The target is an acyl carrier protein from Hyphomicrobiales.

Target sequence: MTESPDPERTIAKIIGEQLGHDPEKITTQTTLDSLGVNSLELVEIIMTIEEEYDIAIDIDTVSAADSIKTVGDLLELGKSMGIGTQ

Starting nanobody, numbered sequentially along the chain: EVQLQASGGGLVQAGGSLRLSCAASGRNFRIILSAWFRQAPGKEREFVTAISWRTGRTSYTDSVKGRFTISRDNAKNTVYLEMNSLKPEDTAVYYCATSADVYDDDSDEWVGNDYWGQGTQVTVSS

Modelled complex:
Amino acid sequence: MTESPDPERTIAKIIGEQLGHDPEKITTQTTLDSLGVNSLELVEIIMTIEEEYDIAIDIDTVSAADSIKTVGDLLELGKSMGIGTQ
Amino acid sequence: EVQLQASGGGLVQAGGSLRLSCAASGRNFRIILSAWFRQAPGKEREFVTAISWRTGRTSYTDSVKGRFTISRDNAKNTVYLEMNSLKPEDTAVYYCATSADVYDDDSDEWVGNDYWGQGTQVTVSS
Repeated sequence: MTESPDPERTIAKIIGEQLGHDPEKITTQTTLDSLGVNSLELVEIIMTIEEEYDIAIDIDTVSAADSIKTVGDLLELGKSMGIGTQ
Repeated sequence: EVQLQASGGGLVQAGGSLRLSCAASGRNFRIILSAWFRQAPGKEREFVTAISWRTGRTSYTDSVKGRFTISRDNAKNTVYLEMNSLKPEDTAVYYCATSADVYDDDSDEWVGNDYWGQGTQVTVSS
């Protein structure tokens, strides 16, 4: 029986380690603004996710600022690009 | 602290080329990611390209793919943007940005911060 990391927890860990936040306090409802994520940090988070899952994320879609506001939005974007696919 | 010095901007005709440089300086730091953003008059600042210093992975906004190339020189702590086939739509102030860890002697910890250059004007005439 193979344990698969939960994508939500993995993304929370990436964000927490990059920004100095406790990953256990990050949920899908946590806003990126509340974590102090600016445009450069968002790019870094996206590229770290790409490397972790060996996927390509359309950064133009991410840079459309209206569509990515919470950790949950980021998780859904990652899923649409192949993270933990079904 | 880390300071970023951007250079290489200027006026060029459509179809021309420019190479921007962004040199990082400071004490006890290591670069994690470098990026170029740009801001055209009356528009919001937008992402252009980035490179991971850990892995060498690059990312480009669609409008510059195939025309712009980001690269780095680890020995000089410098990132470059080679811009070819320039179009009037590329006219903007170009900002380099760097995410870096800086070693804090007092806390004996590496502390991550973002740093931004002052920008360099690129003007592409038709």

All structures and binding outcomes here are computer predictions, not measurements.

## Round 1: Positions 50 and 57

Problem: In the binder's CDR2, Ala50 grazes the target's Val43 and Met47, while Arg57 lies against Met47 and Glu50 and forms a salt bridge with Asp54. What does Ala50Ile/Arg57Lys do?

Solution: The modelled interaction gets much weaker, and the starting nanobody remains the working design. No reliable bound structure emerges, and neither change can be singled out.

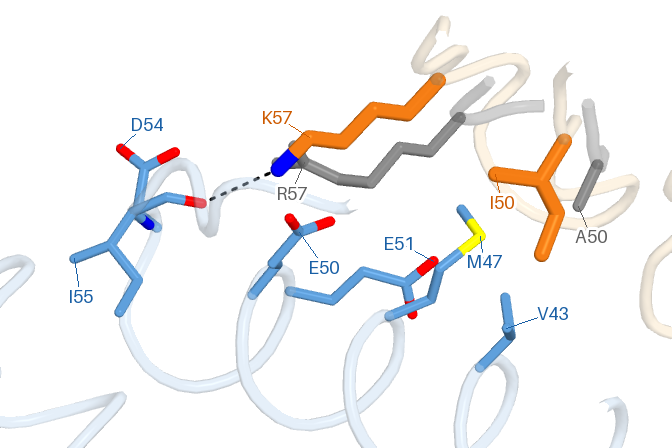
Ala50Ile/Arg57Lys near the target's Val43, Met47, Glu50 and Asp54, with old side chains gray, new ones orange and target residues blue. Dashes in these pictures mark polar contacts in a single prediction; only those that persist from model to model count as bonds in the text.

## Round 2: Position 114

Problem: Asp114 in CDR3 hydrogen-bonds to the target's Asn38 and touches Leu40 and the similarly charged Glu41. How does Asp114Ser fare?

Solution: It comes out ahead in the prediction and joins the working design. Serine hydrogen-bonds to Glu41, and the binder's Ser52 gains a hydrogen bond to the target's Glu51. Replacing repulsion between two acids with a favorable contact probably explains the gain.

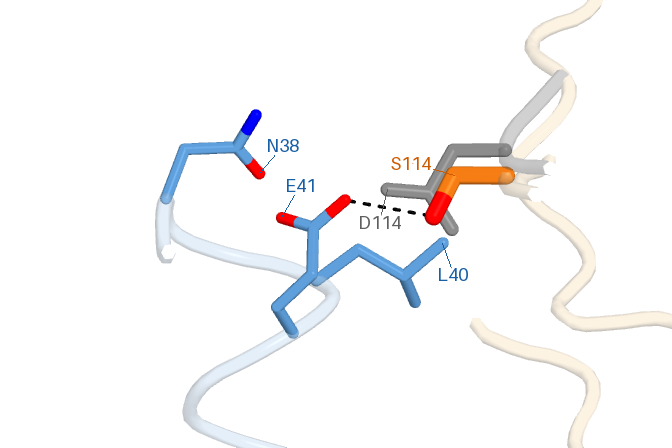
Asp114Ser with the target's Asn38, Leu40 and Glu41.

## Round 3: Position 99

Problem: Ser99 in CDR3 hydrogen-bonds to the target's Glu44. What follows from Ser99Thr?

Solution: The prediction hardly moves, so serine stays. Threonine keeps the hydrogen bond and also rests against Leu40 and Glu44, but its extra methyl group apparently adds little.

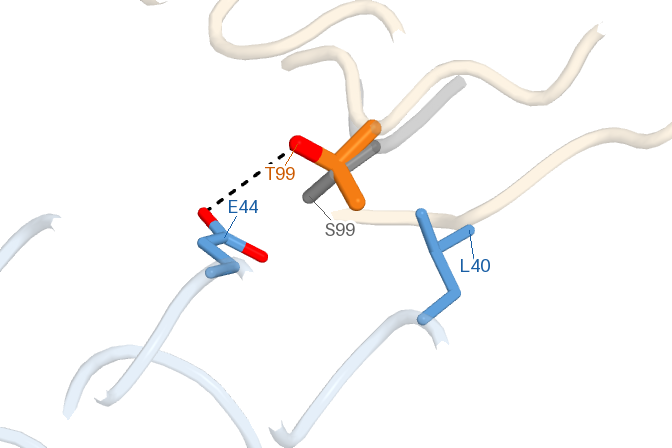
Ser99Thr beside the target's Leu40 and Glu44.

## Round 4: Position 57

Problem: In the working design, Arg57 contacts the target's Met47, Glu50 and Glu51, forming a salt bridge with Glu50 and a hydrogen bond to the Ile55 backbone. How does Arg57Tyr compare?

Solution: The modelled interaction gets weaker, and arginine is retained. Tyrosine touches the same three side chains and hydrogen-bonds to Glu50, but the salt bridge and backbone bond disappear, as does the binder's Ser52 bond to Glu51. This acidic patch seems to prefer a positive charge.

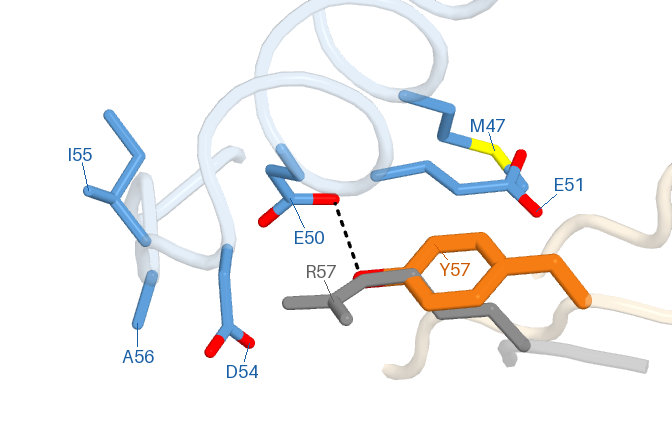
Arg57Tyr with the target's Met47, Glu50, Glu51 and Ile55.

## Round 5: Position 50

Problem: Ala50 only brushes the target's Val43 and Met47. What does Ala50Ile do on its own?

Solution: It falls far behind in the prediction and is dropped. Again the complex cannot be modelled with confidence, perhaps because isoleucine is too bulky here. This change alone could account for round 1, leaving the effect of Lys57 unknown.

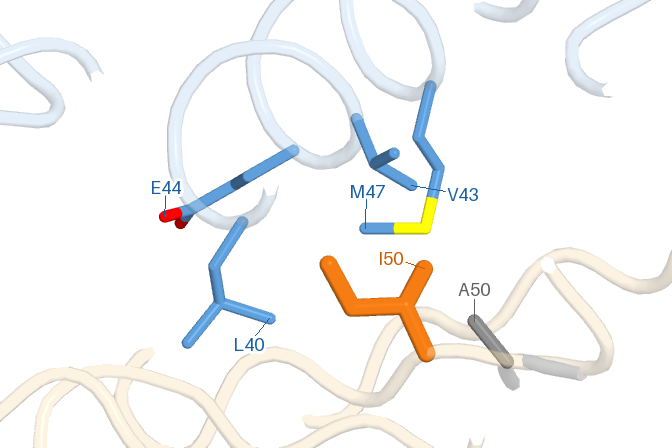
Ala50Ile near the target's Val43 and Met47.

## Round 6: Position 97

Problem: Ala97 in CDR3 sits against the target's Leu40. What is the effect of Ala97Ile?

Solution: The modelled interaction gets much weaker, so alanine stays. Isoleucine still meets Leu40, but the binder's Ser114 loses its hydrogen bond to Glu41. The larger, branched side chain may push the surfaces out of alignment.

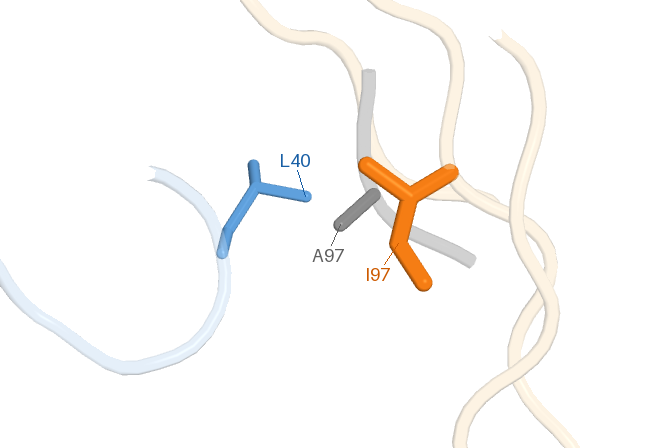
Ala97Ile beside the target's Leu40.

## Round 7: Positions 52 and 59

Problem: In CDR2, Ser52 hydrogen-bonds to the target's Glu51 and Ser59 touches Met47. How does Ser52Pro/Ser59Leu fare?

Solution: The pair comes out behind in the prediction, and both serines remain. Pro52 contacts Met47 but cannot donate a hydrogen bond, while Leu59 reaches Met47 and Ile59 of the target. The binder's Arg57 stops packing against Met47 and Glu50. The losses seem to outweigh the new nonpolar contacts, though either change could be responsible.

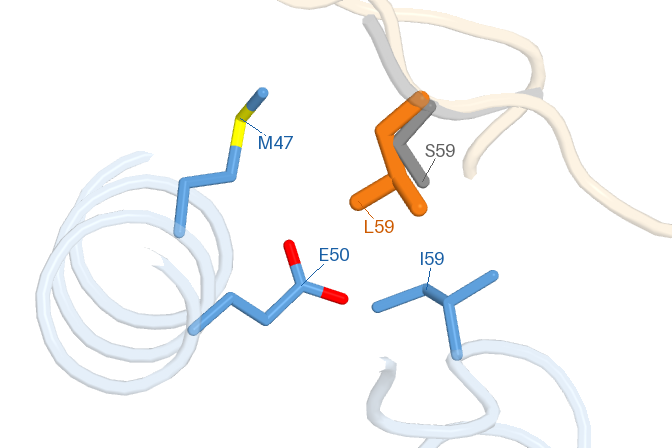
Ser59Leu with the target's Met47, Glu50 and Ile59.

## Round 8: Position 97

Problem: Ala97 has the target's Leu40 as its only partner. What happens with Ala97Pro?

Solution: Predicted binding stays about level, and the change is not adopted. Proline keeps the Leu40 contact. Its compact ring probably fits where isoleucine does not.

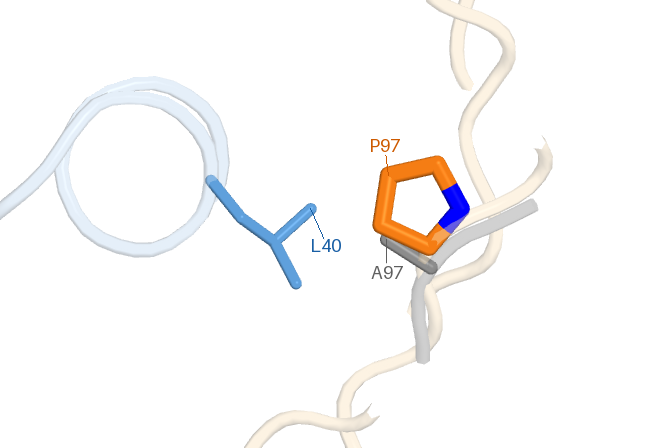
Ala97Pro against the target's Leu40.

## Round 9: Position 57

Problem: Arg57 pairs with the target's Glu50, bonds to the Ile55 backbone and touches Met47 and Glu51. What does Arg57Glu do?

Solution: Here the modelled interaction gets weaker, so arginine stays. Glutamate loses those interactions and puts a negative charge near Glu50 and Glu51. Like the tyrosine result, this suggests that arginine's positive charge matters.

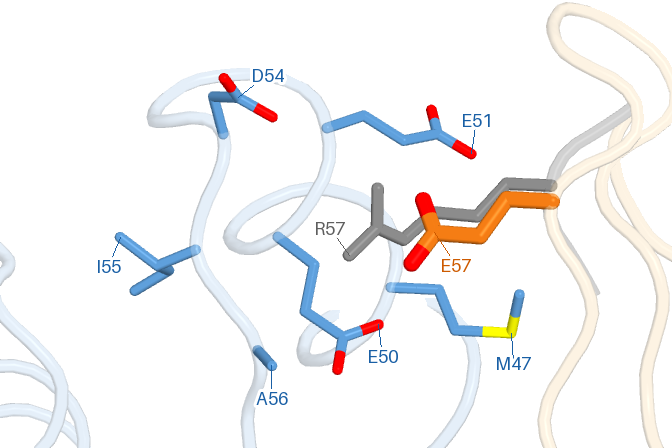
Arg57Glu near the target's Met47, Glu50, Glu51 and Ile55.

## Round 10: Position 99

Problem: Ser99 offers its hydroxyl group to the target's Glu44. How does Ser99Pro compare?

Solution: The prediction is essentially unchanged, and serine is kept. Proline trades the hydrogen bond for packing against Leu40 and Glu44. Elsewhere, the binder's Ala50 settles against Met47, while its Leu33 loses packing with Glu44 and its Arg57 with Met47. The hydrogen bond appears replaceable.

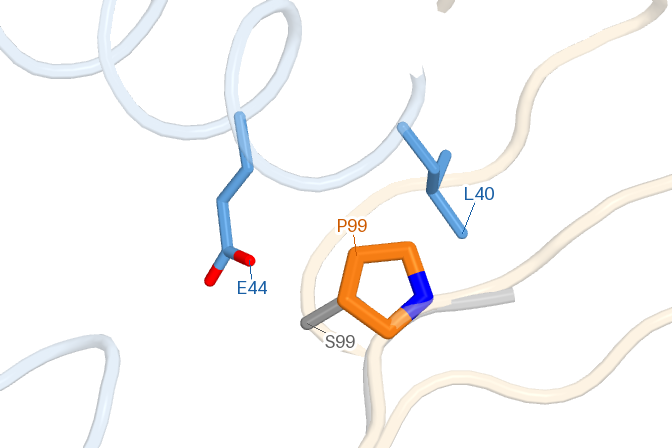
Ser99Pro with the target's Leu40 and Glu44.

## Round 11: Position 50

Problem: Ala50 makes only faint contact with the target's Val43 and Met47. What comes of Ala50Val?

Solution: Valine comes out behind in the prediction and is set aside. It packs against both residues, but the binder's Ser59 loses Met47, and its framework Asp62 loses a backbone hydrogen bond with the target's Asp60. With valine costly and isoleucine more so, space here looks tight.

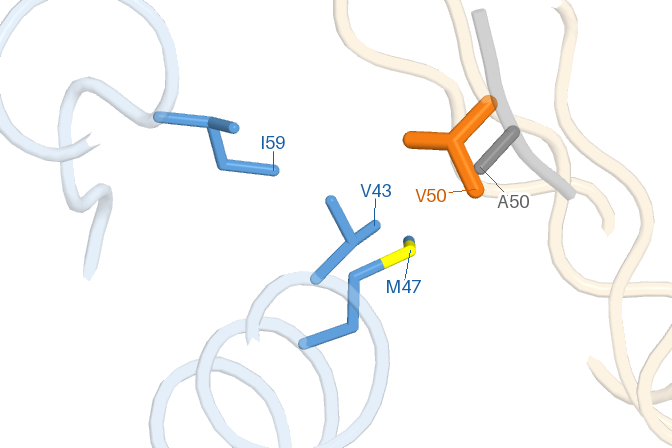
Ala50Val with the target's Val43, Met47 and Ile59.

## Round 12: Position 32

Problem: Ile32 in CDR1 just grazes the target's Glu44. What does Ile32Arg do?

Solution: The modelled interaction gets stronger, and Arg32 enters the working design. It forms a salt bridge with Glu44. Its length and positive charge probably let it engage an acid that isoleucine had little to offer.

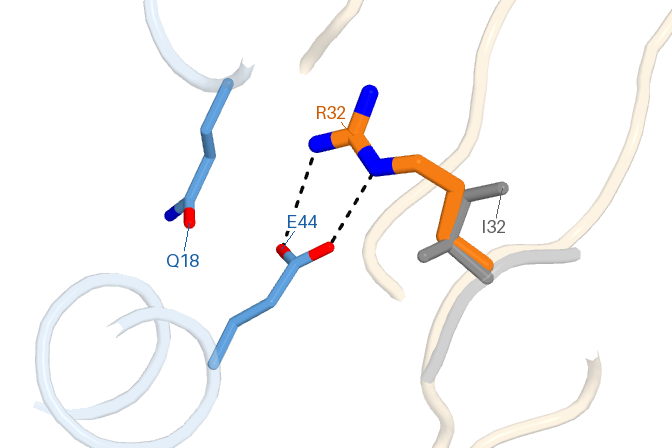
Ile32Arg near the target's Gln18 and Glu44.

## Round 13: Positions 32 and 59

Problem: Arg32 now pairs with the target's Glu44, and Ser59 rests on Met47. How does Arg32Thr/Ser59Trp fare?

Solution: It lands far behind in the prediction, and neither change is kept. Thr32 hardly reaches Glu44. Trp59 contacts the target's Met47, Glu50 and Ile59 and hydrogen-bonds to Glu50. The binder's Trp116 gains Leu40, but its Thr55 and Arg57 lose packing with Glu51 and Glu50, respectively. The missing salt bridge and crowding in CDR2 may both contribute.

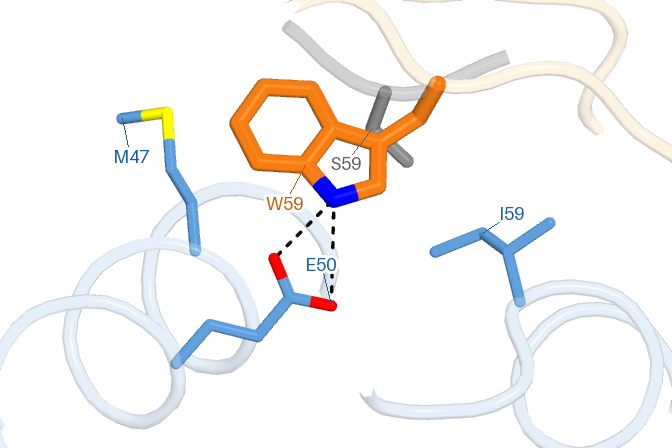
Ser59Trp with the target's Met47, Glu50 and Ile59.

## Round 14: Position 33

Problem: Leu33 in CDR1 lies against the target's Glu44 and Met47. What follows from Leu33Arg?

Solution: The modelled interaction gets much weaker, so leucine remains. Arginine keeps both contacts, forms salt bridges with Glu44 and Glu51 and hydrogen-bonds to Thr48, while the binder's Ser59 loses Met47. These contacts do not explain so large a drop. One possibility is that burying a charge here costs more than the salt bridges repay.

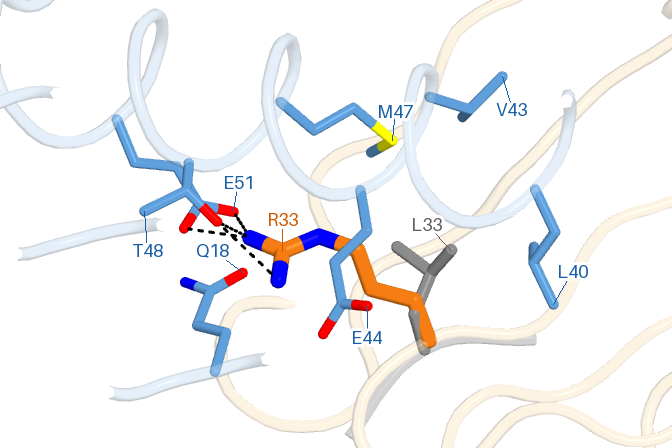
Leu33Arg among the target's Glu44, Met47, Thr48 and Glu51.

## Round 15: Position 54

Problem: Arg54 in CDR2 forms a salt bridge with the target's Glu51. What is the effect of Arg54Lys?

Solution: The two designs come out about even in the prediction, and arginine stays. Lysine makes no persistent contact with the target, which suggests that this salt bridge contributes little.

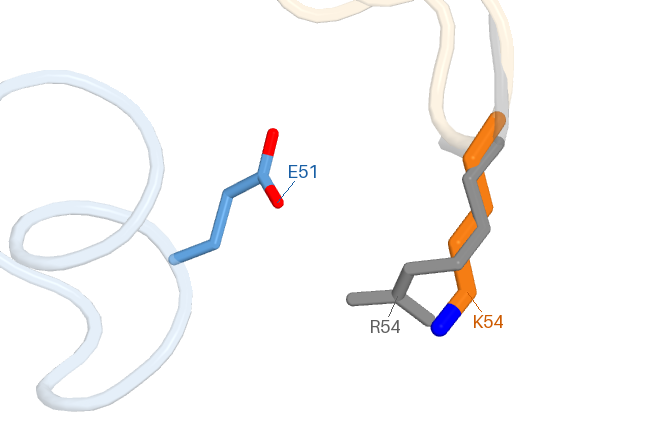
Arg54Lys and the target's Glu51.

## Round 16: Position 32

Problem: Arg32 holds a salt bridge to the target's Glu44. How does Arg32Trp compare?

Solution: Tryptophan comes out behind in the prediction and is not carried forward. Like isoleucine and threonine, it only skims Glu44. Size apparently cannot substitute for charge here.

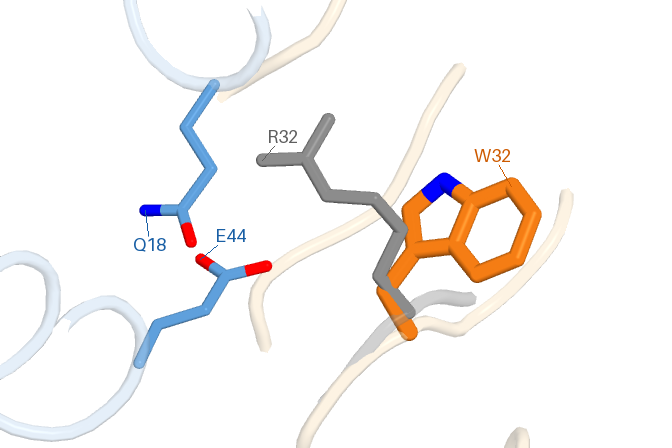
Arg32Trp near the target's Gln18 and Glu44.

## Round 17: Positions 52 and 112

Problem: Ser52 now only brushes the target's Met47, and Gly112 in CDR3 has no lasting target contact. What does Ser52Lys/Gly112Tyr do?

Solution: The modelled interaction gets stronger, and both changes join the working design. Lys52 lies against Met47 and Glu51, hydrogen-bonds to Thr48 and forms a salt bridge with Glu51, which the binder's Arg54 gives up. Tyr112 contacts the target's Gln18, Leu19, Glu41 and Glu44, hydrogen-bonding to Gln18 and Glu44. The binder's Leu33 also gains Val43. Both new side chains plausibly help, but their contributions cannot be separated.

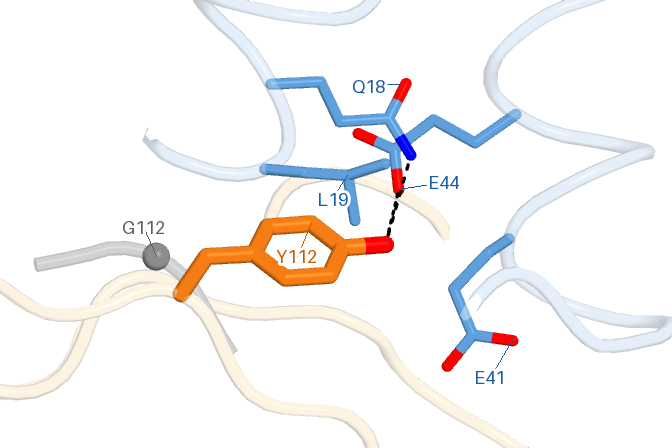
Gly112Tyr with the target's Gln18, Leu19, Glu41 and Glu44.

## What this target wants

The best design carries Ile32Arg/Ser52Lys/Gly112Tyr/Asp114Ser. It comes out far ahead of the starting nanobody in the prediction, with a confidently modelled interface.

Final sequence: EVQLQASGGGLVQAGGSLRLSCAASGRNFRIRLSAWFRQAPGKEREFVTAIKWRTGRTSYTDSVKGRFTISRDNAKNTVYLEMNSLKPEDTAVYYCATSADVYDDDSDEWVYNSYWGQGTQVTVSS

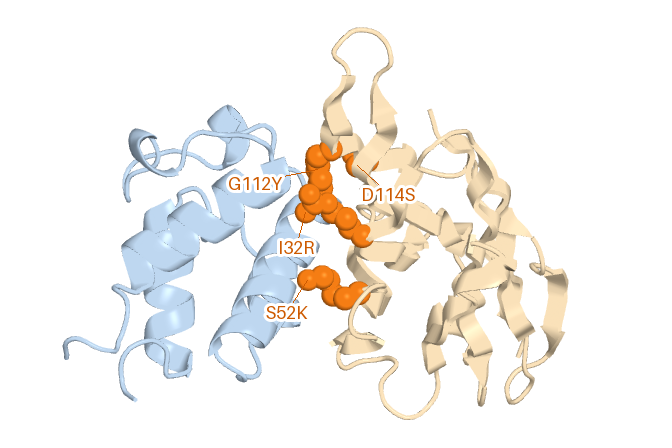
The final complex, with the target pale blue, the binder pale orange and side chains that differ from the start as orange spheres.

The predictions favor positive or hydrogen-bonding side chains facing the target's helical glutamates: Arg32 for Glu44, Arg57 for Glu50 and a neutral Ser114 for Glu41. Lys52 at Glu51 and Tyr112 beside Gln18 and Leu19 are favored as a pair. Binder positions 54 and 99 tolerate the alternatives tried.

The target's nonpolar Leu40, Val43, Met47 and Ile59 are met by the binder's Leu33 and its framework residues Phe37 and Phe47. The phenylalanines are untested, as are the binder's Thr55 at Glu51 and its Thr61 and Asp62 at Asp60. Around this nonpolar patch, the predictions favor compact residues: alanine at binder position 50, and alanine or proline at 97. Serine at 59 is the cautious choice, since larger residues there fall behind but are tried only alongside other changes.

The predictions argue against acids at binder positions 57 and 114, branched bulk at 50 and 97, and arginine at 33, even though it adds salt bridges. Extra contacts appear to help only when the side chain suits both the space and the chemistry around it.